Mutating a minibinder against a Clostridioides helix-turn-helix protein

The target was a helix-turn-helix protein from Clostridioides, or possibly one domain of it.

Target sequence: MDLIKQIISKKNEMNLSRVKFARYIGVSIRTIERLENGERVASKTLKKIVESLDLDVDYHEYADIQVKKIQFLSWNGGKSTRVYIYEEWIEYLRISKEYPQVDLFFYEDEIWIKKHREKYIEDINLIDKTTKTIFFSNTLKLTIPINWLRELNISEKEPYVSLNLCKDKIILKKTEKILK

Starting binder sequence: QVLTVDELYSLFEEAQKIQQKIASRIAEEKGLSEREANALGERMQDELEKAFFEVLREYREARQ

In silico complex, binder last:
């Protein structure tokens, strides 16, 4: 059970309204709404919630989750796909203007985004791999192979993904606009 | 005449726009399906990124 679901499960166990739950933890009602709707909640706020509820979880693995809309850039005859990544996350992964390459790893139900390395370890579950460049001009957008997104059933009609920042990678998965 | 790293990124962003126009003209002229056009565009983008990486590498080496 992921951290967000554990928090919501705890709220339901306590049989508290949104208002009373927010007051108990010491956060805004809007924060609880964001959690229930699967919207972004800051790491500092998640830490406060975990501590207030005395949850026994490794909060670091769930601290930074964001829902993003894949951008479909149409051109005559074709399309390309990009996703915005926060500058702080790029810096955390040690990706820079001097070393702007990233490796994308395609798995059955997710894509991993990692700092480029010239040496890799064979992984039997890996479906495909490619190297892309972050262009540090005026956006921090990463091109994702459109065929990979289509294999994950991500489309203009269902364009939402979750991005989860981990120790050495960002994990991209298909999601709905609101996490369930 | 020394290009900054920021100027290199700006020039390659412009190159991407030009390449997209070229890919569009090829797809229209040859009547490519959407799948074929996407593959062409992805191939051209990959080659542009390889070229950019080589230019960036040489730029860094010249600065050492």

All structures and effects on binding described here were computed, and none was tested experimentally.

Round 1 changed leucine 56 to proline in the binder's second helix. The parent, here the starting design, had no reliable placement on the target, so the leucine's contacts were unknown. Computed binding stayed about level, and the mutation was not kept. Proline usually disrupts helices, but with the variant also unplaced, contacts could explain nothing.

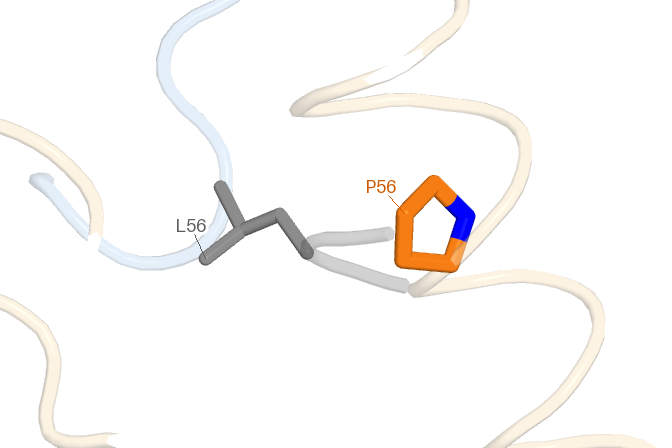
Leucine 56 to proline, with the old binder laid onto the new pose and no target residue near enough to draw; close-ups show old side chains gray, new ones orange and target residues blue. Throughout, dashed lines are the polar contacts of just the one model drawn; the text counts only contacts that most of the models share.

Round 2 changed serine 24 to arginine in the first helix, again without known contacts. The variant was a poorer predicted binder and was discarded. Its position remained uncertain, so the cost of the larger, charged side chain could not be traced.

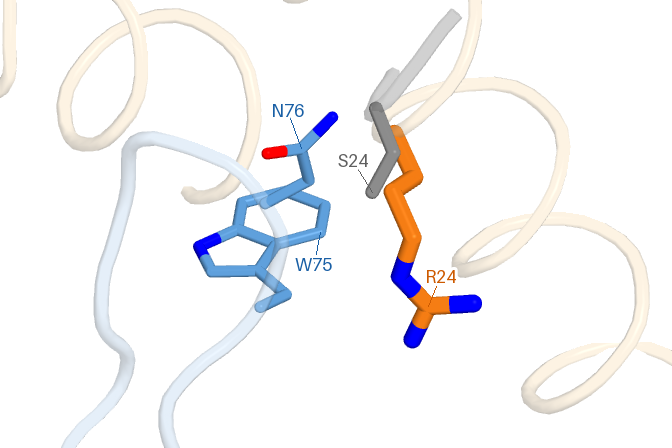
Serine 24 to arginine, with target Trp75 and Asn76.

Round 3 combined glutamine 20 to asparagine in the first helix with glutamate 34 to lysine in the second, neither having identifiable partners. Computed binding went down, and the parent stayed. No dependable pose emerged to separate the effects of shortening the amide and reversing the charge.

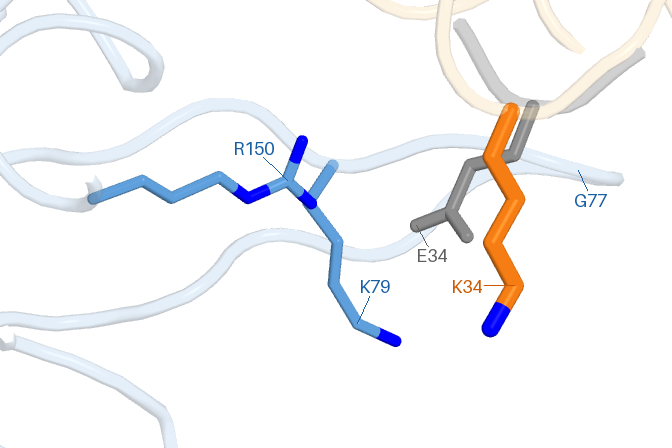
Glutamate 34 to lysine, with target Gly77, Lys79 and Arg150.

Round 4 changed glutamine 1 to histidine in the binder's N-terminal loop, whose contacts were likewise unknown. The two designs were comparable by the score. Placement was still unresolved, and the glutamine was retained.

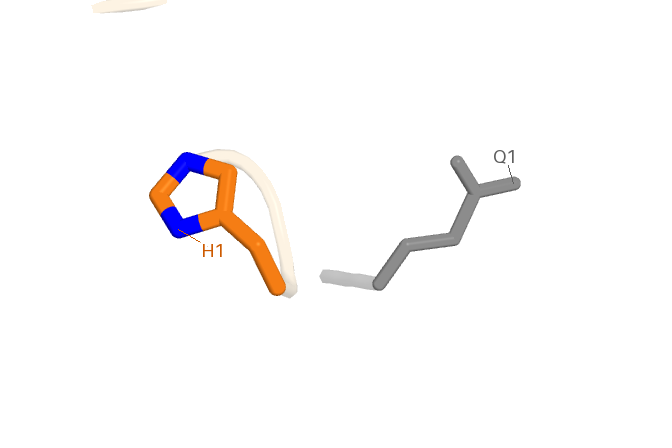
Glutamine 1 to histidine, with no target residue near enough to draw.

Round 5 changed serine 24 to alanine in the same unplaced parent. The variant was expected to be a weaker binder and was dropped. As both larger and smaller replacements had cost something, the serine hydroxyl may have mattered, though no trustworthy pose showed how.

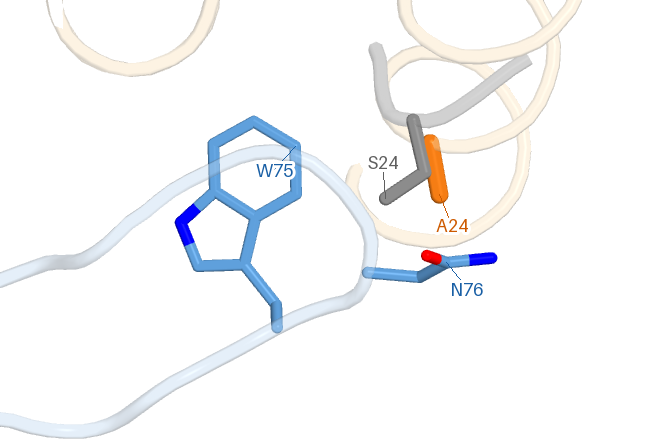
Serine 24 to alanine, with target Trp75 and Asn76.

Round 6 changed arginine 60 to phenylalanine near the end of the second helix, where no contacts could be assigned. The modelled interface improved greatly, and this variant became the parent. The binder now had a well-defined position, with Phe60 against target Glu98. The ring probably suited the hydrocarbon part of that glutamate, although this contact hardly explained so large a gain.

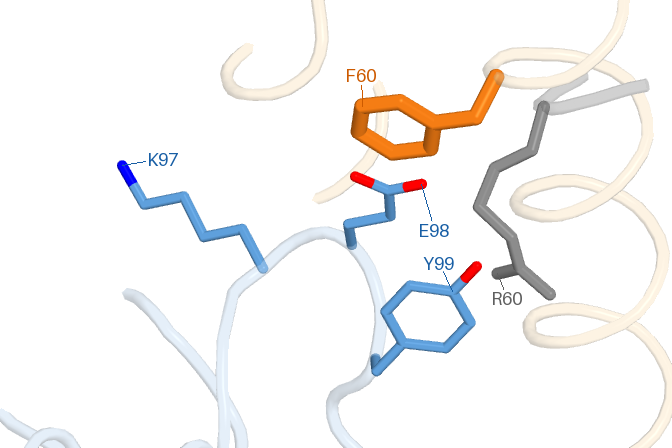
Arginine 60 to phenylalanine, with target Lys97, Glu98 and Tyr99.

Round 7 changed arginine 57 to histidine in the second helix. The arginine had hydrogen-bonded to the backbone of target Glu98 and rested against Glu98 and Tyr99. The variant was inferior by the score and was set aside. His57 made no lasting contact, probably because it lacked arginine's reach.

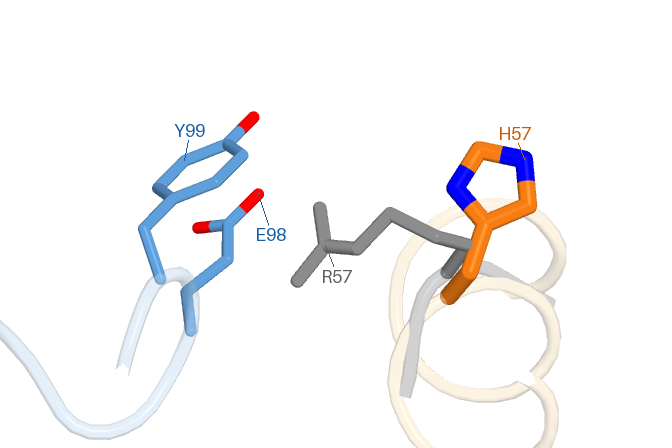
Arginine 57 to histidine, with target Glu98 and Tyr99.

Round 8 changed alanine 27 to isoleucine in the first helix, where the alanine had only grazed target Trp75 and Asn76. The modelled interface deteriorated, so alanine stayed. Ile27 packed against Trp75, and binder Tyr9 gained contact with target Phe135. However, binder Gln20 and Ala37 lost Trp75, and binder Glu42 lost target Pro145. The bulky branched side chain seemed to have displaced its neighbours from the target.

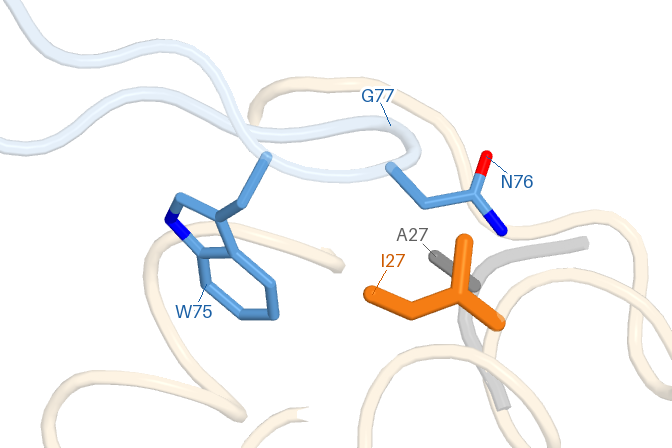
Alanine 27 to isoleucine, with target Trp75, Asn76 and Gly77.

Round 9 paired glutamate 13 to glutamine in the first helix with aspartate 46 to glutamate in the second. Glu13 had lain against target Phe135, and Asp46 had formed a salt bridge with target Lys132. Computed binding fell, and neither mutation was kept. Gln13 merely brushed target Ser137, and Glu46 found no steady partner. Binder Phe60 gained target Lys97, while binder Glu42 again lost Pro145. The longer acid may have spoiled the salt bridge's geometry, but neutralizing position 13 could also have contributed.

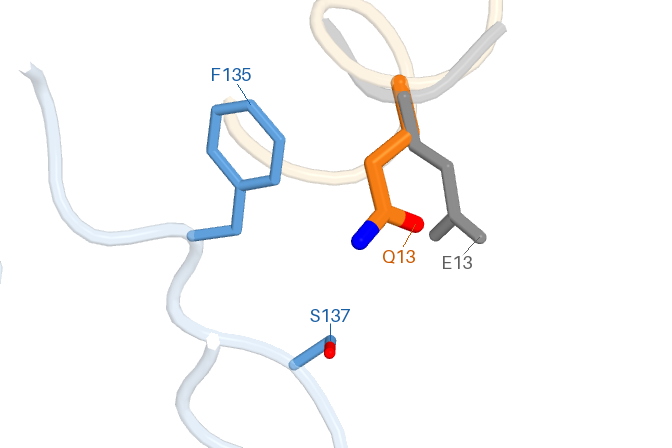
Glutamate 13 to glutamine, with target Phe135 and Ser137.

Round 10 changed glutamine 20 to lysine and, in the second helix, phenylalanine 53 to valine. The old residues had touched target Trp75 and Gln101, respectively. The result was a better predicted binder and became the parent. Both new residues kept those partners, although binder Arg57 lost its hold on target Glu98 and Tyr99, suggesting that those contacts were dispensable here. Lysine can lie favorably along an aromatic ring, and valine may have fitted more easily, but neither could be credited separately.

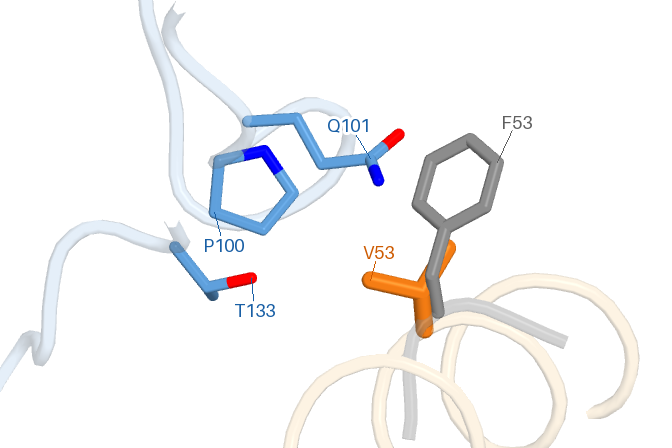
Phenylalanine 53 to valine, with target Pro100, Gln101 and Thr133.

Round 11 combined glutamate 28 to leucine in the first helix with glutamate 34 to lysine. Glu28 had scarcely reached target Asn76, whereas Glu34 had formed a salt bridge with target Arg150. Computed binding went down sharply, and the parent was retained. Leu28 had no stable contact, and Lys34 lay against target Lys79, positive beside positive. Exchanging attraction for repulsion was the likeliest cause, though it was not isolated. A new salt bridge from binder Glu13 to target Lys141 and packing of binder Phe60 against target Lys97 did not compensate.

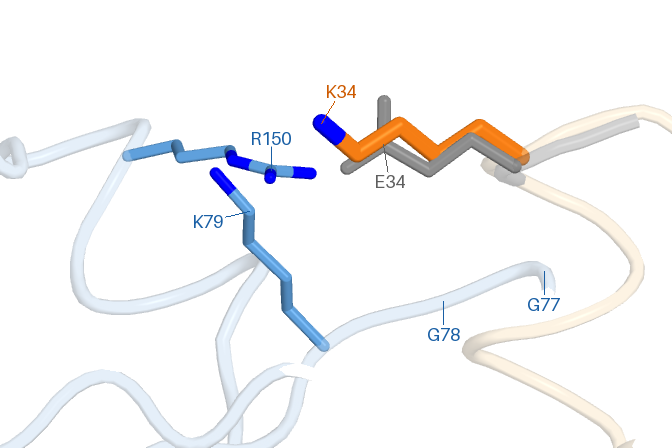
Glutamate 34 to lysine, with target Gly77, Gly78, Lys79 and Arg150.

Round 12 changed asparagine 38 to phenylalanine and valine 53 to asparagine, both in the second helix. Asn38 had hydrogen-bonded to the backbone of target Lys79, and Val53 had touched target Gln101. The variant was far inferior by the score and was discarded. Phe38 lay against target Lys79 and Ile146 without the hydrogen bond, while Asn53 kept Gln101 and bonded to target Thr133. Elsewhere, binder Phe52 gained target Thr133 and Phe135, binder Arg57 regained its backbone bond, and binder Glu13 lost Phe135. Replacing a bonded amide with a bulky ring may have shifted the interface, but making position 53 polar could also have hurt.

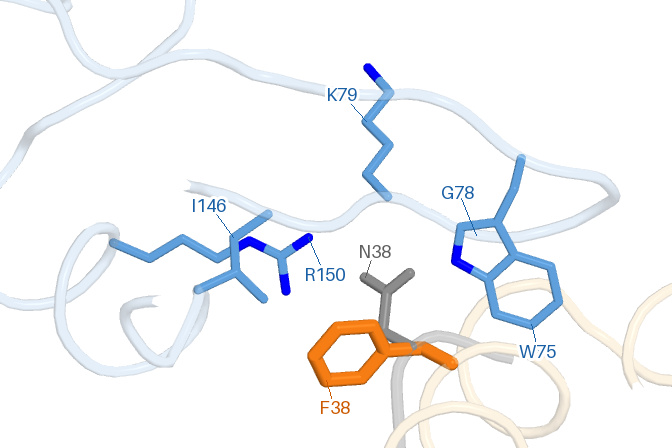
Asparagine 38 to phenylalanine, with target Trp75, Lys79, Ile146 and Arg150.

Round 13 changed phenylalanine 12 to leucine in the first helix, where the ring had rested on target Phe135. Computed binding went up, and the variant became the parent. Leu12 still met Phe135. Binder Glu13 gained a hydrogen bond to target Ser137 and a salt bridge with target Lys141, and binder Gln45 bonded to target Thr143. The smaller hydrophobic residue probably let these polar groups settle onto their partners.

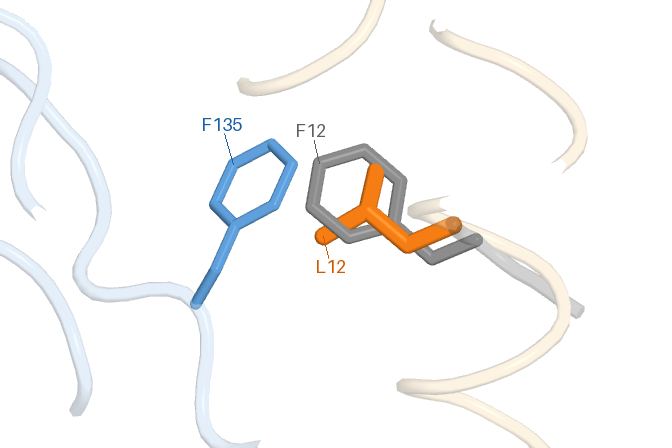
Phenylalanine 12 to leucine, with target Phe135.

Round 14 changed tyrosine 9 to valine and serine 24 to histidine, both in the first helix. Tyr9 had hydrogen-bonded to the backbone of target Lys97 and nestled against Lys97, Phe135 and Phe136. Ser24 had touched target Asn76 and bonded to its backbone. The variant was expected to be a much weaker binder and was dropped. It could no longer be placed reliably. Valine lacks tyrosine's reach and hydroxyl, and histidine, like the earlier replacements at 24, removed the serine hydroxyl, so either mutation might have cost an anchor.

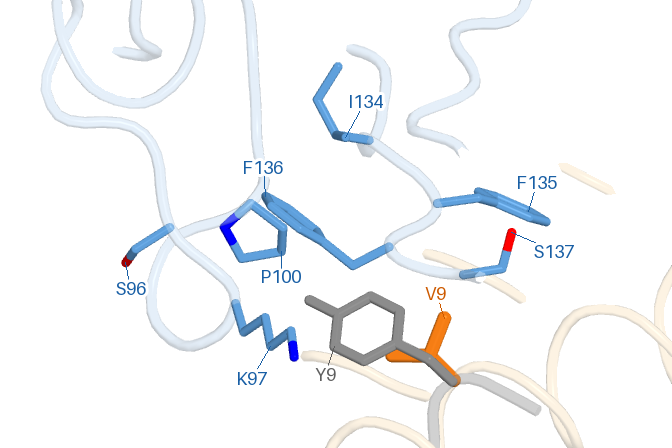
Tyrosine 9 to valine, with the variant laid onto the parent's pose near target Lys97, Pro100, Phe135 and Phe136.

Round 15 paired aspartate 6 to glutamate in the first helix with glutamate 49 to glycine in the second. Asp6 had formed a salt bridge with target Lys97. Glu49 had bonded to the backbone of target Thr133 and lain against Thr133 and Phe135. The modelled interface deteriorated, and the parent stayed. Glu6 preserved its bridge, but Gly49 hardly reached either partner. Binder Asp46 gained packing with target Lys132, while binder Glu13 lost its bridge to Lys141. Glycine, which removes the side chain and loosens helices, was the more plausible cause, although it was not tried alone.

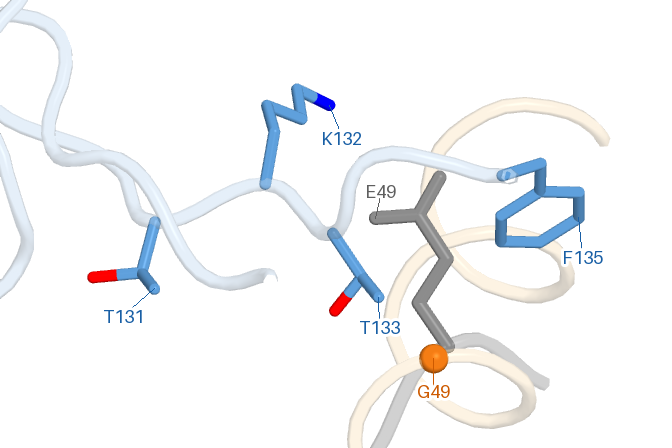
Glutamate 49 to glycine, with target Thr131, Lys132, Thr133 and Phe135.

The best design came from round 13 and was a far better predicted binder than the start. It carried phenylalanine 12 to leucine, glutamine 20 to lysine, phenylalanine 53 to valine and arginine 60 to phenylalanine.

Final binder sequence: QVLTVDELYSLLEEAQKIQKKIASRIAEEKGLSEREANALGERMQDELEKAFVEVLREYFEARQ

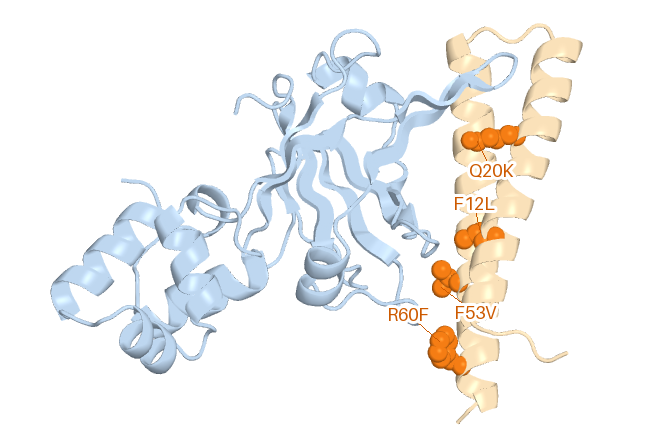
The final complex, with the target pale blue, the binder pale orange and side chains that differ from the start as orange spheres.

The predictions favored a binder that covered target Phe135 with Tyr9, Leu12, Gln16 and Glu49, and target Trp75 with Lys20, Ala23 and Ala37. They preferred phenylalanine to arginine at binder position 60, beside target Glu98, and modest hydrophobic residues elsewhere: leucine at 12, alanine at 27 and, together with Lys20, valine at 53.

The favored design also set acids against the target's basic residues, with binder Asp6 facing Lys97, Glu13 facing Lys141, Glu34 facing Arg150, and Glu42 and Asp46 facing Lys132. Binder Tyr9, Ser24, Asn38 and Glu49 supplied hydrogen bonds to the target backbone. The predictions argued against removing those bonding groups, putting positive charge at 34 or adding bulk at 27, although much of that evidence came from paired mutations.